# Fitting a helical minibinder to a DUF1273 protein

How can a small helical protein cover a surface where oily side chains lie next to charged and polar ones? This site mixes isoleucines and aromatic rings with lysines and asparagines, so a binder has to bury nonpolar surface without stranding groups that need water or a hydrogen bond. The target is a DUF1273 domain-containing protein from an Oscillospiraceae bacterium.

Target sequence, possibly one domain of the protein: MNKKVCSFTGHRIIENPYEVKEKLKKVLKELIEDGYSEFYNGGAIGFDFLSAITVIELKKEYDIKLNLILPCKNQDIKWNNYNKKIYRYIIDNCDSLEYISEEYNNFCMHQRNRALCERCDLLVAYLKRNYGGTYYTVEYAKKTGKRLINIT

Starting binder, 63 residues long: VEEFFDAFDELNDEQKQAMILILIVFAQVQLARSSSDGDDDSVTLSEREEEAAERLARRLLRQ

Predicted structure:
């Protein structure tokens, strides 16, 4: 019996972070009750941060895993102190960690996004536009037969 | 805000969760203010929401 796997994707800017977090927590609880136990996160600023901390919170109540697929080891080198602290917290509380590459290159973000889609049965997205990186990730998931839930 | 980092490790798990969410909110305000590359300008927190989040963070650190 294979475990059900969920990945996340979403925009860097979140219009209503508190509201989005509450909606996301409700969706994740429903997914966990439906047998989802493995959650993959890309470690990016924005929705990735919000979804990662929501999984960490739910780990206190449910037997689930947070797995990180990060694009490179120095993704956070130019981030501000808030984002670096959030990133460290997420890394310190994850169950597994892998990097697409040792150092940044022009393809590592795209390769990370593709890996997230390929690993999952279901993609939970924060998608507000029909263009940009999140949009292309969602379209890739659709083309490869993945289920989709968009947090709106 | 910087002083929140020094006390973070002393917080319990619930307090850490609340503090990290507050930091995400602060980081979103910073990101919206610095964005000039075509991101949606309607995605911001008000200064009042920012102040409320900071007051909560200070209260959590004093426990």
């Amino acid at each position: 019996m294979n475990k059900k796997v969920c990945s996340f994707t979403g925009h860097r800017i979140i219009e209503n972070p508190y509201e989005v977090k509450e909606k996301l927590k409700k969706v994740l609880k429903e997914l966990i009750e439906d047998g989802y136990s493995e959650f993959y996160n890309g470690g990016a600023i924005g929705f990735d941060f919000l979804s990662a901390i929501t999984v960490i919170e739910l780990k206190k109540e449910y037997d689930i895993k947070l797995n990180l697929i990060l694009p490179c080891k120095n993704q956070d080198i130019k981030w501000n102190n808030y984002n670096k602290k959030i990133y460290r917290y997420i890394i310190d509380n994850c169950d597994s960690l892998e990097y697409i590459s040792e150092e940044y290159n022009n393809f590592c973000m795209h390769q990370r996004n593709r890996a997230l889609c390929e690993r999952c049965d279901l993609l939970v997205a924060y998608l507000k536009r029909n263009y940009g990186g999140t949009y292309y990730t969602v379209e890739y998931a659709k083309k490869t037969g993945k289920r989709l839930i968009n947090i709106t | 805000v910087e002083e929140f980092f020094d006390a973070f490790d002393e917080l319990n798990d619930e307090q850490k969760q609340a503090m990290i969410l507050i930091l995400i909110v602060f980081a979103q305000v910073q990101l919206a203010r610095s964005s000039s590359d075509g991101d949606d300008d309607s995605v911001t927190l008000s200064e009042r929401e920012e102040e409320a989040a900071e007051r909560l963070a200070r209260r959590l650190l004093r426990q």

All structures and binding outcomes here are computed predictions, not laboratory measurements. Each design is compared with the parent, the best design so far, and its edits are kept only if it improves on that parent. Residues belong to the binder unless marked as the target's.

## The middle of helix 2 and its flanks

What does Ile24→Ala do in helix 2? It is expected to reduce affinity sharply. Ile24 nestles against target Phe49, Leu50, Ile53 and Ile86, and the alanine design cannot be placed on the target with confidence. A lone methyl group probably leaves this hydrophobic patch unfilled.

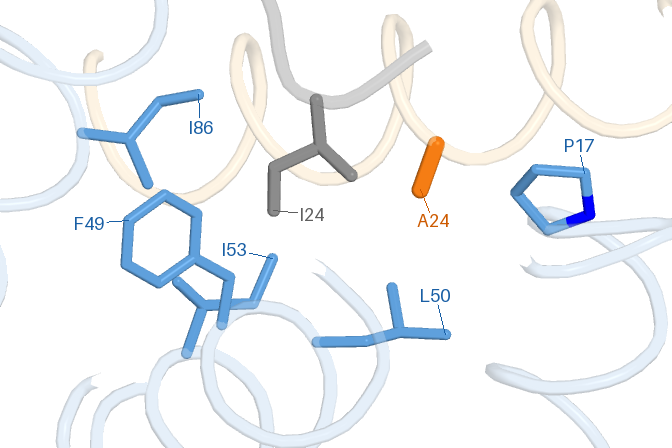
Ile24→Ala laid onto the parent's pose, with the old side chain gray, the new one orange and target Pro17, Phe49, Leu50, Ile53 and Ile86 blue. The close-ups each come from a single predicted structure, whose polar contacts are dashed; a bond that most other predictions lack is treated as absent in the text.

How does Asp9→Gln + Ile22→Leu fare? The pair is expected to reduce affinity, and its binding mode is uncertain. In the parent, Asp9 in helix 1 only grazes target Lys85, and Ile22 in helix 2 only grazes target Tyr18. Such light contacts do not explain the loss, and neither edit can be singled out.

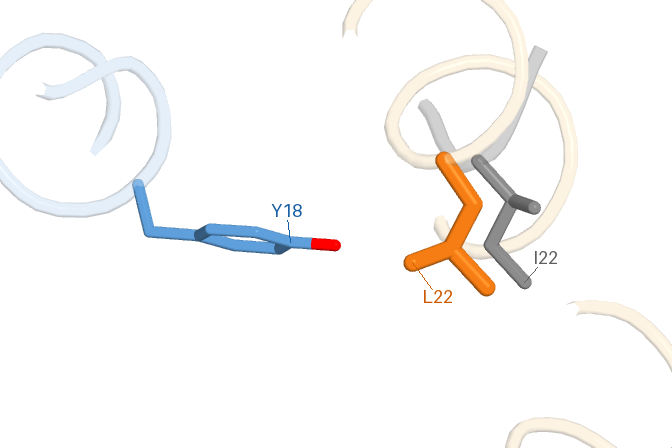
Ile22→Leu beside target Tyr18.

What follows from Phe8→Leu in helix 1? This edit is expected to reduce affinity, and no reliable arrangement of the complex emerges. Phe8 rests on target Lys85 and Tyr89. Leucine is also hydrophobic, but may lack the broad face needed to cover both a lysine chain and a ring.

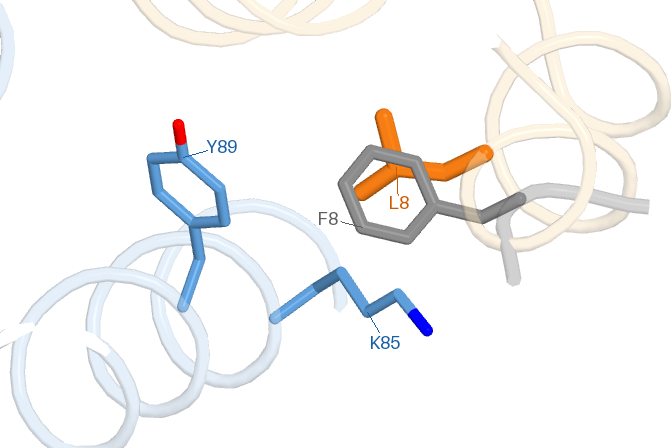
Phe8→Leu with target Lys85 and Tyr89.

## Around target Tyr82

What about Leu23→Phe in helix 2? It is expected to enhance affinity, and this design becomes the parent. Leu23 lies against target Lys85 and Ile86; phenylalanine keeps both contacts and adds target Tyr82. Gln30 also gains a hydrogen bond to target Asn80. The wider ring plausibly covers nonpolar surface that leucine cannot reach.

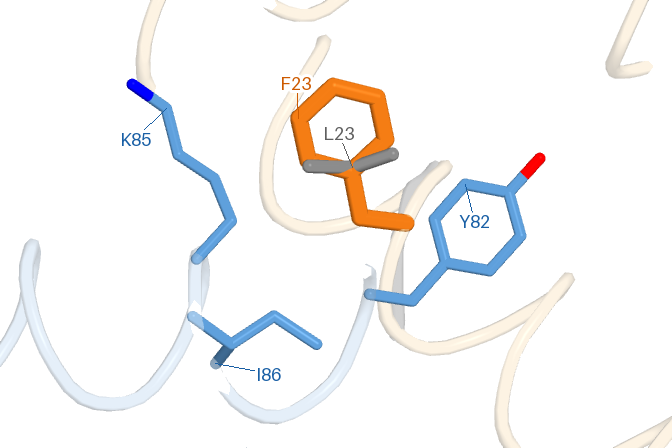
Leu23→Phe with target Tyr82, Lys85 and Ile86.

How does the complex respond to Phe5→His in helix 1? The edit is expected to reduce affinity greatly. Phe5 sits against target Asn81, Tyr82 and Lys85, whereas the histidine design has no dependable placement. Histidine's smaller, polar ring is costlier to remove from water, which suggests that this position needs hydrophobicity as well as flatness.

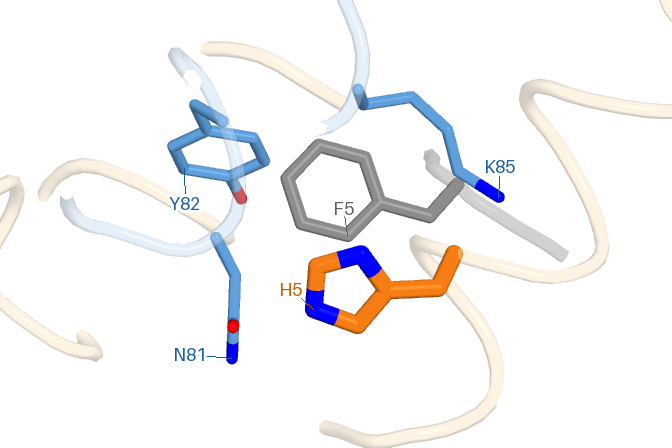
Phe5→His with target Asn81, Tyr82 and Lys85.

What is the effect of Ala27→Ile in helix 2? It is expected to reduce affinity. Alanine brushes target Tyr82, Asn83 and Ile86, and isoleucine, despite its size, brushes only the first two. Phe23 loses its packing on target Lys85, and Gln30 its bond to target Asn80. The branched side chain may push the helix out of its seat.

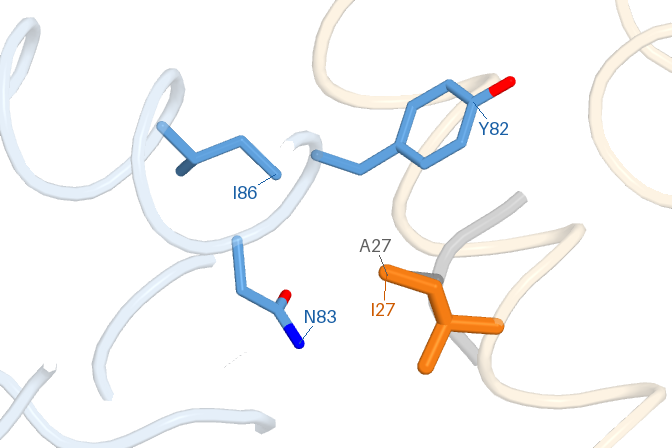
Ala27→Ile with target Tyr82, Asn83 and Ile86.

## The two sides of helix 2

Where does Val25→Thr lead? The design is expected to have reduced affinity. Val25 fits against target Pro17 and Tyr18, while threonine scarcely meets either, and Leu21 loses its packing on target Ile53. The two side chains have similar shapes, so a hydroxyl in place of a methyl probably suits this nonpolar contact poorly.

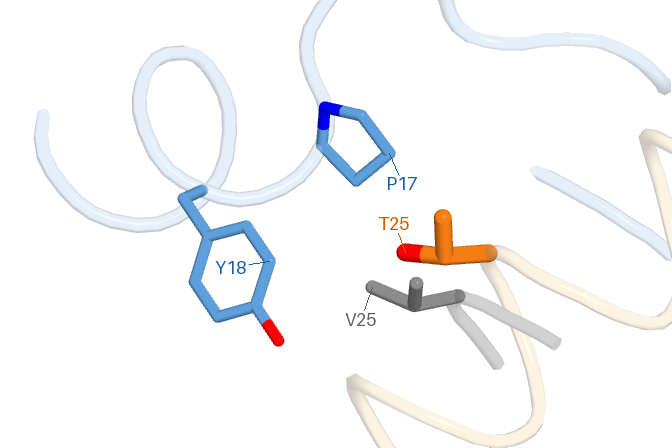
Val25→Thr with target Pro17 and Tyr18.

And Val25→Ala? Here the expected reduction in affinity is large, and the binder's position becomes uncertain. Alanine lacks both of the methyl groups that valine can present to target Pro17 and Tyr18. Together with the threonine result, this suggests that volume and nonpolar character both matter.

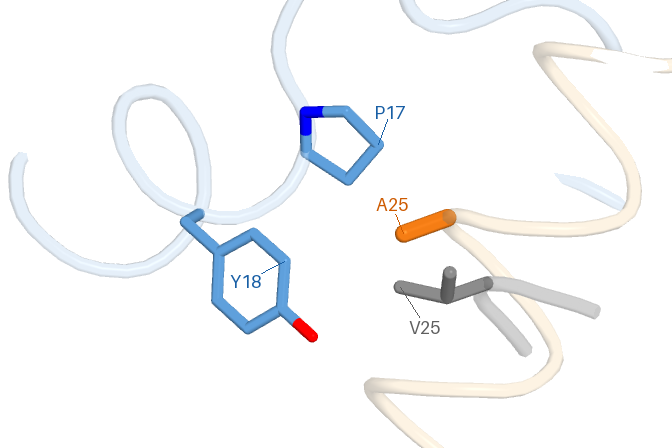
Val25→Ala with target Pro17 and Tyr18.

What happens with Phe26→Leu? It is expected to enhance affinity, and the edit is carried forward. Both side chains lean on target Tyr82, so the contacts do not account for the gain. Leucine may fit more easily beside that ring, or help through its greater preference for helices.

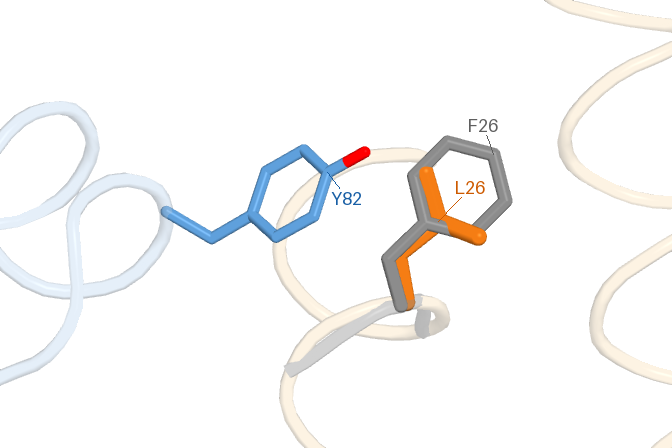
Phe26→Leu beside target Tyr82.

How does Gln30→Tyr compare with the new parent? This edit is expected to reduce affinity. Gln30 hydrogen-bonds to target Asn80 and lies against target Tyr82, while tyrosine retains only a glancing contact with the asparagine. A flexible amide seems better able to serve both neighbours than a rigid ring.

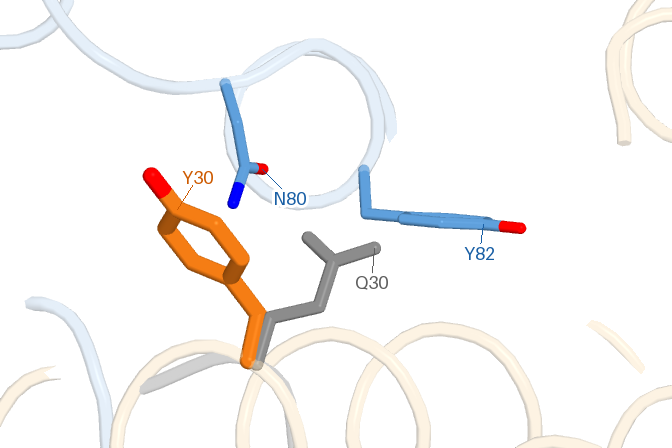
Gln30→Tyr with target Asn80 and Tyr82.

What comes of Leu31→Ile? Affinity is expected to stay about the same, so the parent keeps leucine. Leu31 meets Arg12 and Ile13 in a target loop, and isoleucine holds on to just the latter. Packing against that arginine appears to contribute little.

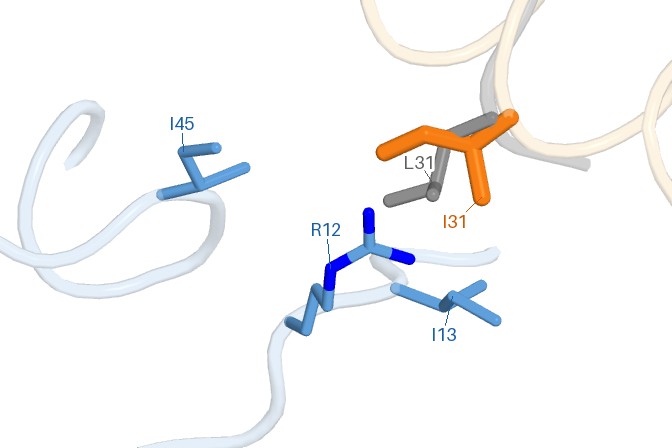
Leu31→Ile with target Arg12, Ile13 and Ile45.

## Helix 1 and the rim of the site

What does Asp9→Tyr bring? It is expected to reduce affinity substantially, and the model finds no convincing binding mode. In the current parent, Asp9 forms a salt bridge with target Lys85. Tyrosine removes the negative charge and adds bulk, and either could matter. The earlier glutamine design also lacked this charge, but its second edit clouds the comparison.

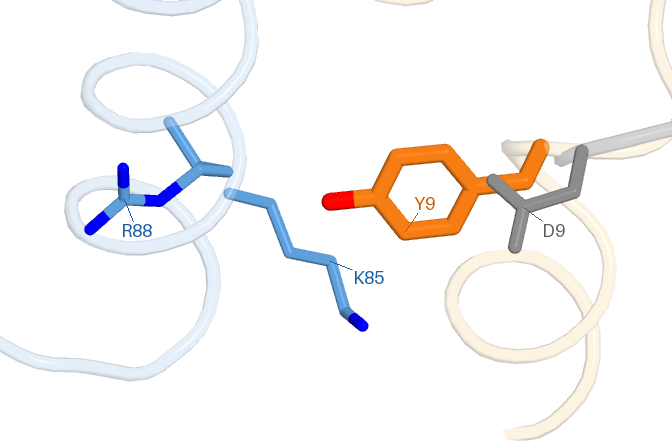
Asp9→Tyr with target Lys85 and Arg88.

How does Val25→Met turn out? It is expected to reduce affinity. Valine's packing on target Pro17 and Tyr18 gives way to a faint contact with the proline alone. Since smaller, more polar and longer replacements all fall short, this spot seems to call for a compact, branched hydrocarbon.

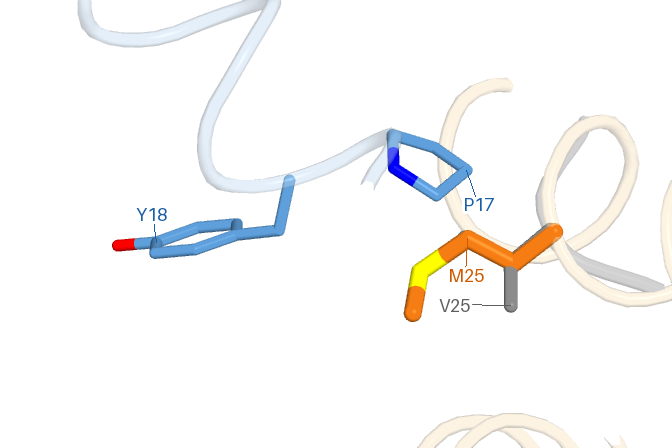
Val25→Met with target Pro17 and Tyr18.

What is the result of Leu31→Met + Leu56→Arg? Together they are expected to enhance affinity, and both enter the parent. Residue 31 exchanges target Arg12 and Ile13 for target Ile45. In helix 3, Arg56 settles against target Tyr18, which leucine hardly reaches. Methionine's flexibility and arginine's affinity for aromatic faces could each help, but their contributions cannot be separated.

Elsewhere, Gln17 gains packing on target Ile53, and the Ala27 backbone gains a hydrogen bond to target Asn80. Ile24 loses its packing on target Ile53, Gln28 its bond to the target Arg12 backbone, and Asp9 its salt bridge. That bridge is therefore unlikely to be the whole explanation for the result with Asp9→Tyr.

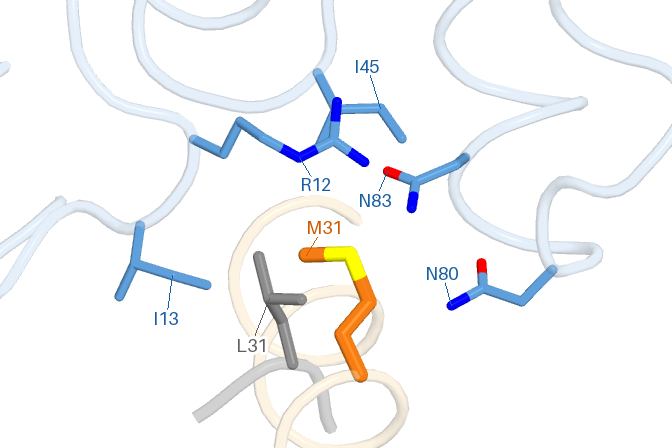
Leu31→Met with target Arg12, Ile13, Ile45, Asn80 and Asn83.

How about Phe8→Val + Arg56→Asp? This combination is expected to reduce affinity. Val8 only skims target Lys85 and misses target Tyr89, while Asp56 has little contact with target Tyr18. Gln30 moves from target Tyr82 to pack against and hydrogen-bond with target Asn80, and the Asp9 salt bridge returns, but these gains apparently do not compensate. The loss agrees with the earlier Phe8→Leu result, although either edit could contribute.

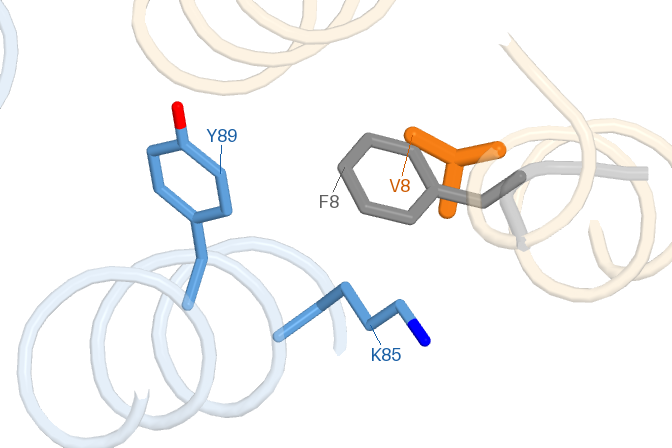
Phe8→Val with target Lys85 and Tyr89.

What does Lys16→Gln mean for helix 2? It is expected to leave affinity essentially unchanged, and is not kept. Both side chains merely graze target Tyr89, although Gln17 loses its packing on target Ile53. A positive charge seems unnecessary at this peripheral position.

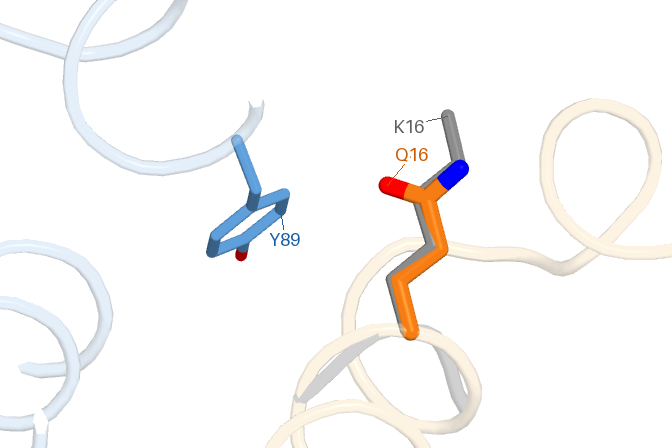
Lys16→Gln beside target Tyr89.

What is the outcome of Phe23→Tyr? The edit is expected to reduce affinity, though both rings lie against target Tyr82, Lys85 and Ile86. Glu2 gains a hydrogen bond to target Asn81, and Gln30 shifts its packing from target Tyr82 to target Asn80. The contacts offer no clear cause, but the added hydroxyl may be awkward to bury.

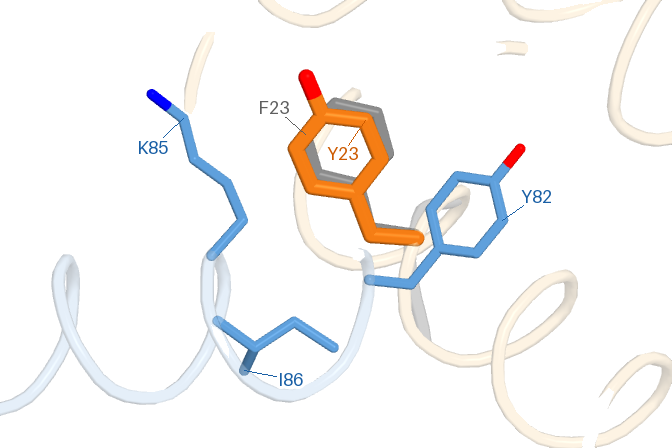
Phe23→Tyr with target Tyr82, Lys85 and Ile86.

## The whole interface

The best design carries Leu23→Phe + Phe26→Leu + Leu31→Met + Leu56→Arg. These edits are expected to enhance affinity greatly over the starting binder, and the interface is modelled with confidence.

Final sequence: VEEFFDAFDELNDEQKQAMILIFIVLAQVQMARSSSDGDDDSVTLSEREEEAAERRARRLLRQ

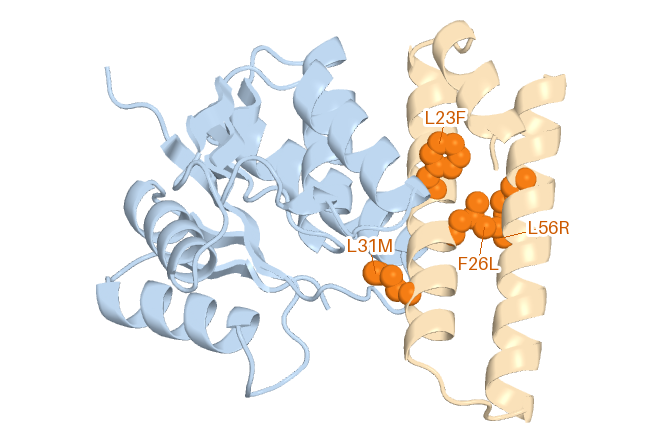
The final complex, with the target pale blue, the binder pale orange and side chains that differ from the start shown as orange spheres.

The predictions favor a hydrophobic helix 2, with a bulky aliphatic side chain at 24 against target Phe49, Leu50 and Ile86, and valine at 25 against target Pro17 and Tyr18. Phenylalanines at 5, 8 and 23 cover the target helix bearing Tyr82, Lys85 and Tyr89. Leucine is preferred at 26, alanine at 27, glutamine at 30 and aspartate at 9, while Met31 and Arg56 are supported as a pair.

Ile20 and Leu21 add packing around target Ile53. Polar links include the salt bridge from Asp13 to target Lys60, and hydrogen bonds from Gln17 to target Tyr89 and the Ile53 backbone and from Gln28 to the target Ile14 backbone. None of these binder positions is tested by an edit.

The predictions disfavor shrinking 8, 24 or 25, adding polarity at 5, 23 or 25, lengthening 25, and placing bulkier side chains at 9, 27 or 30.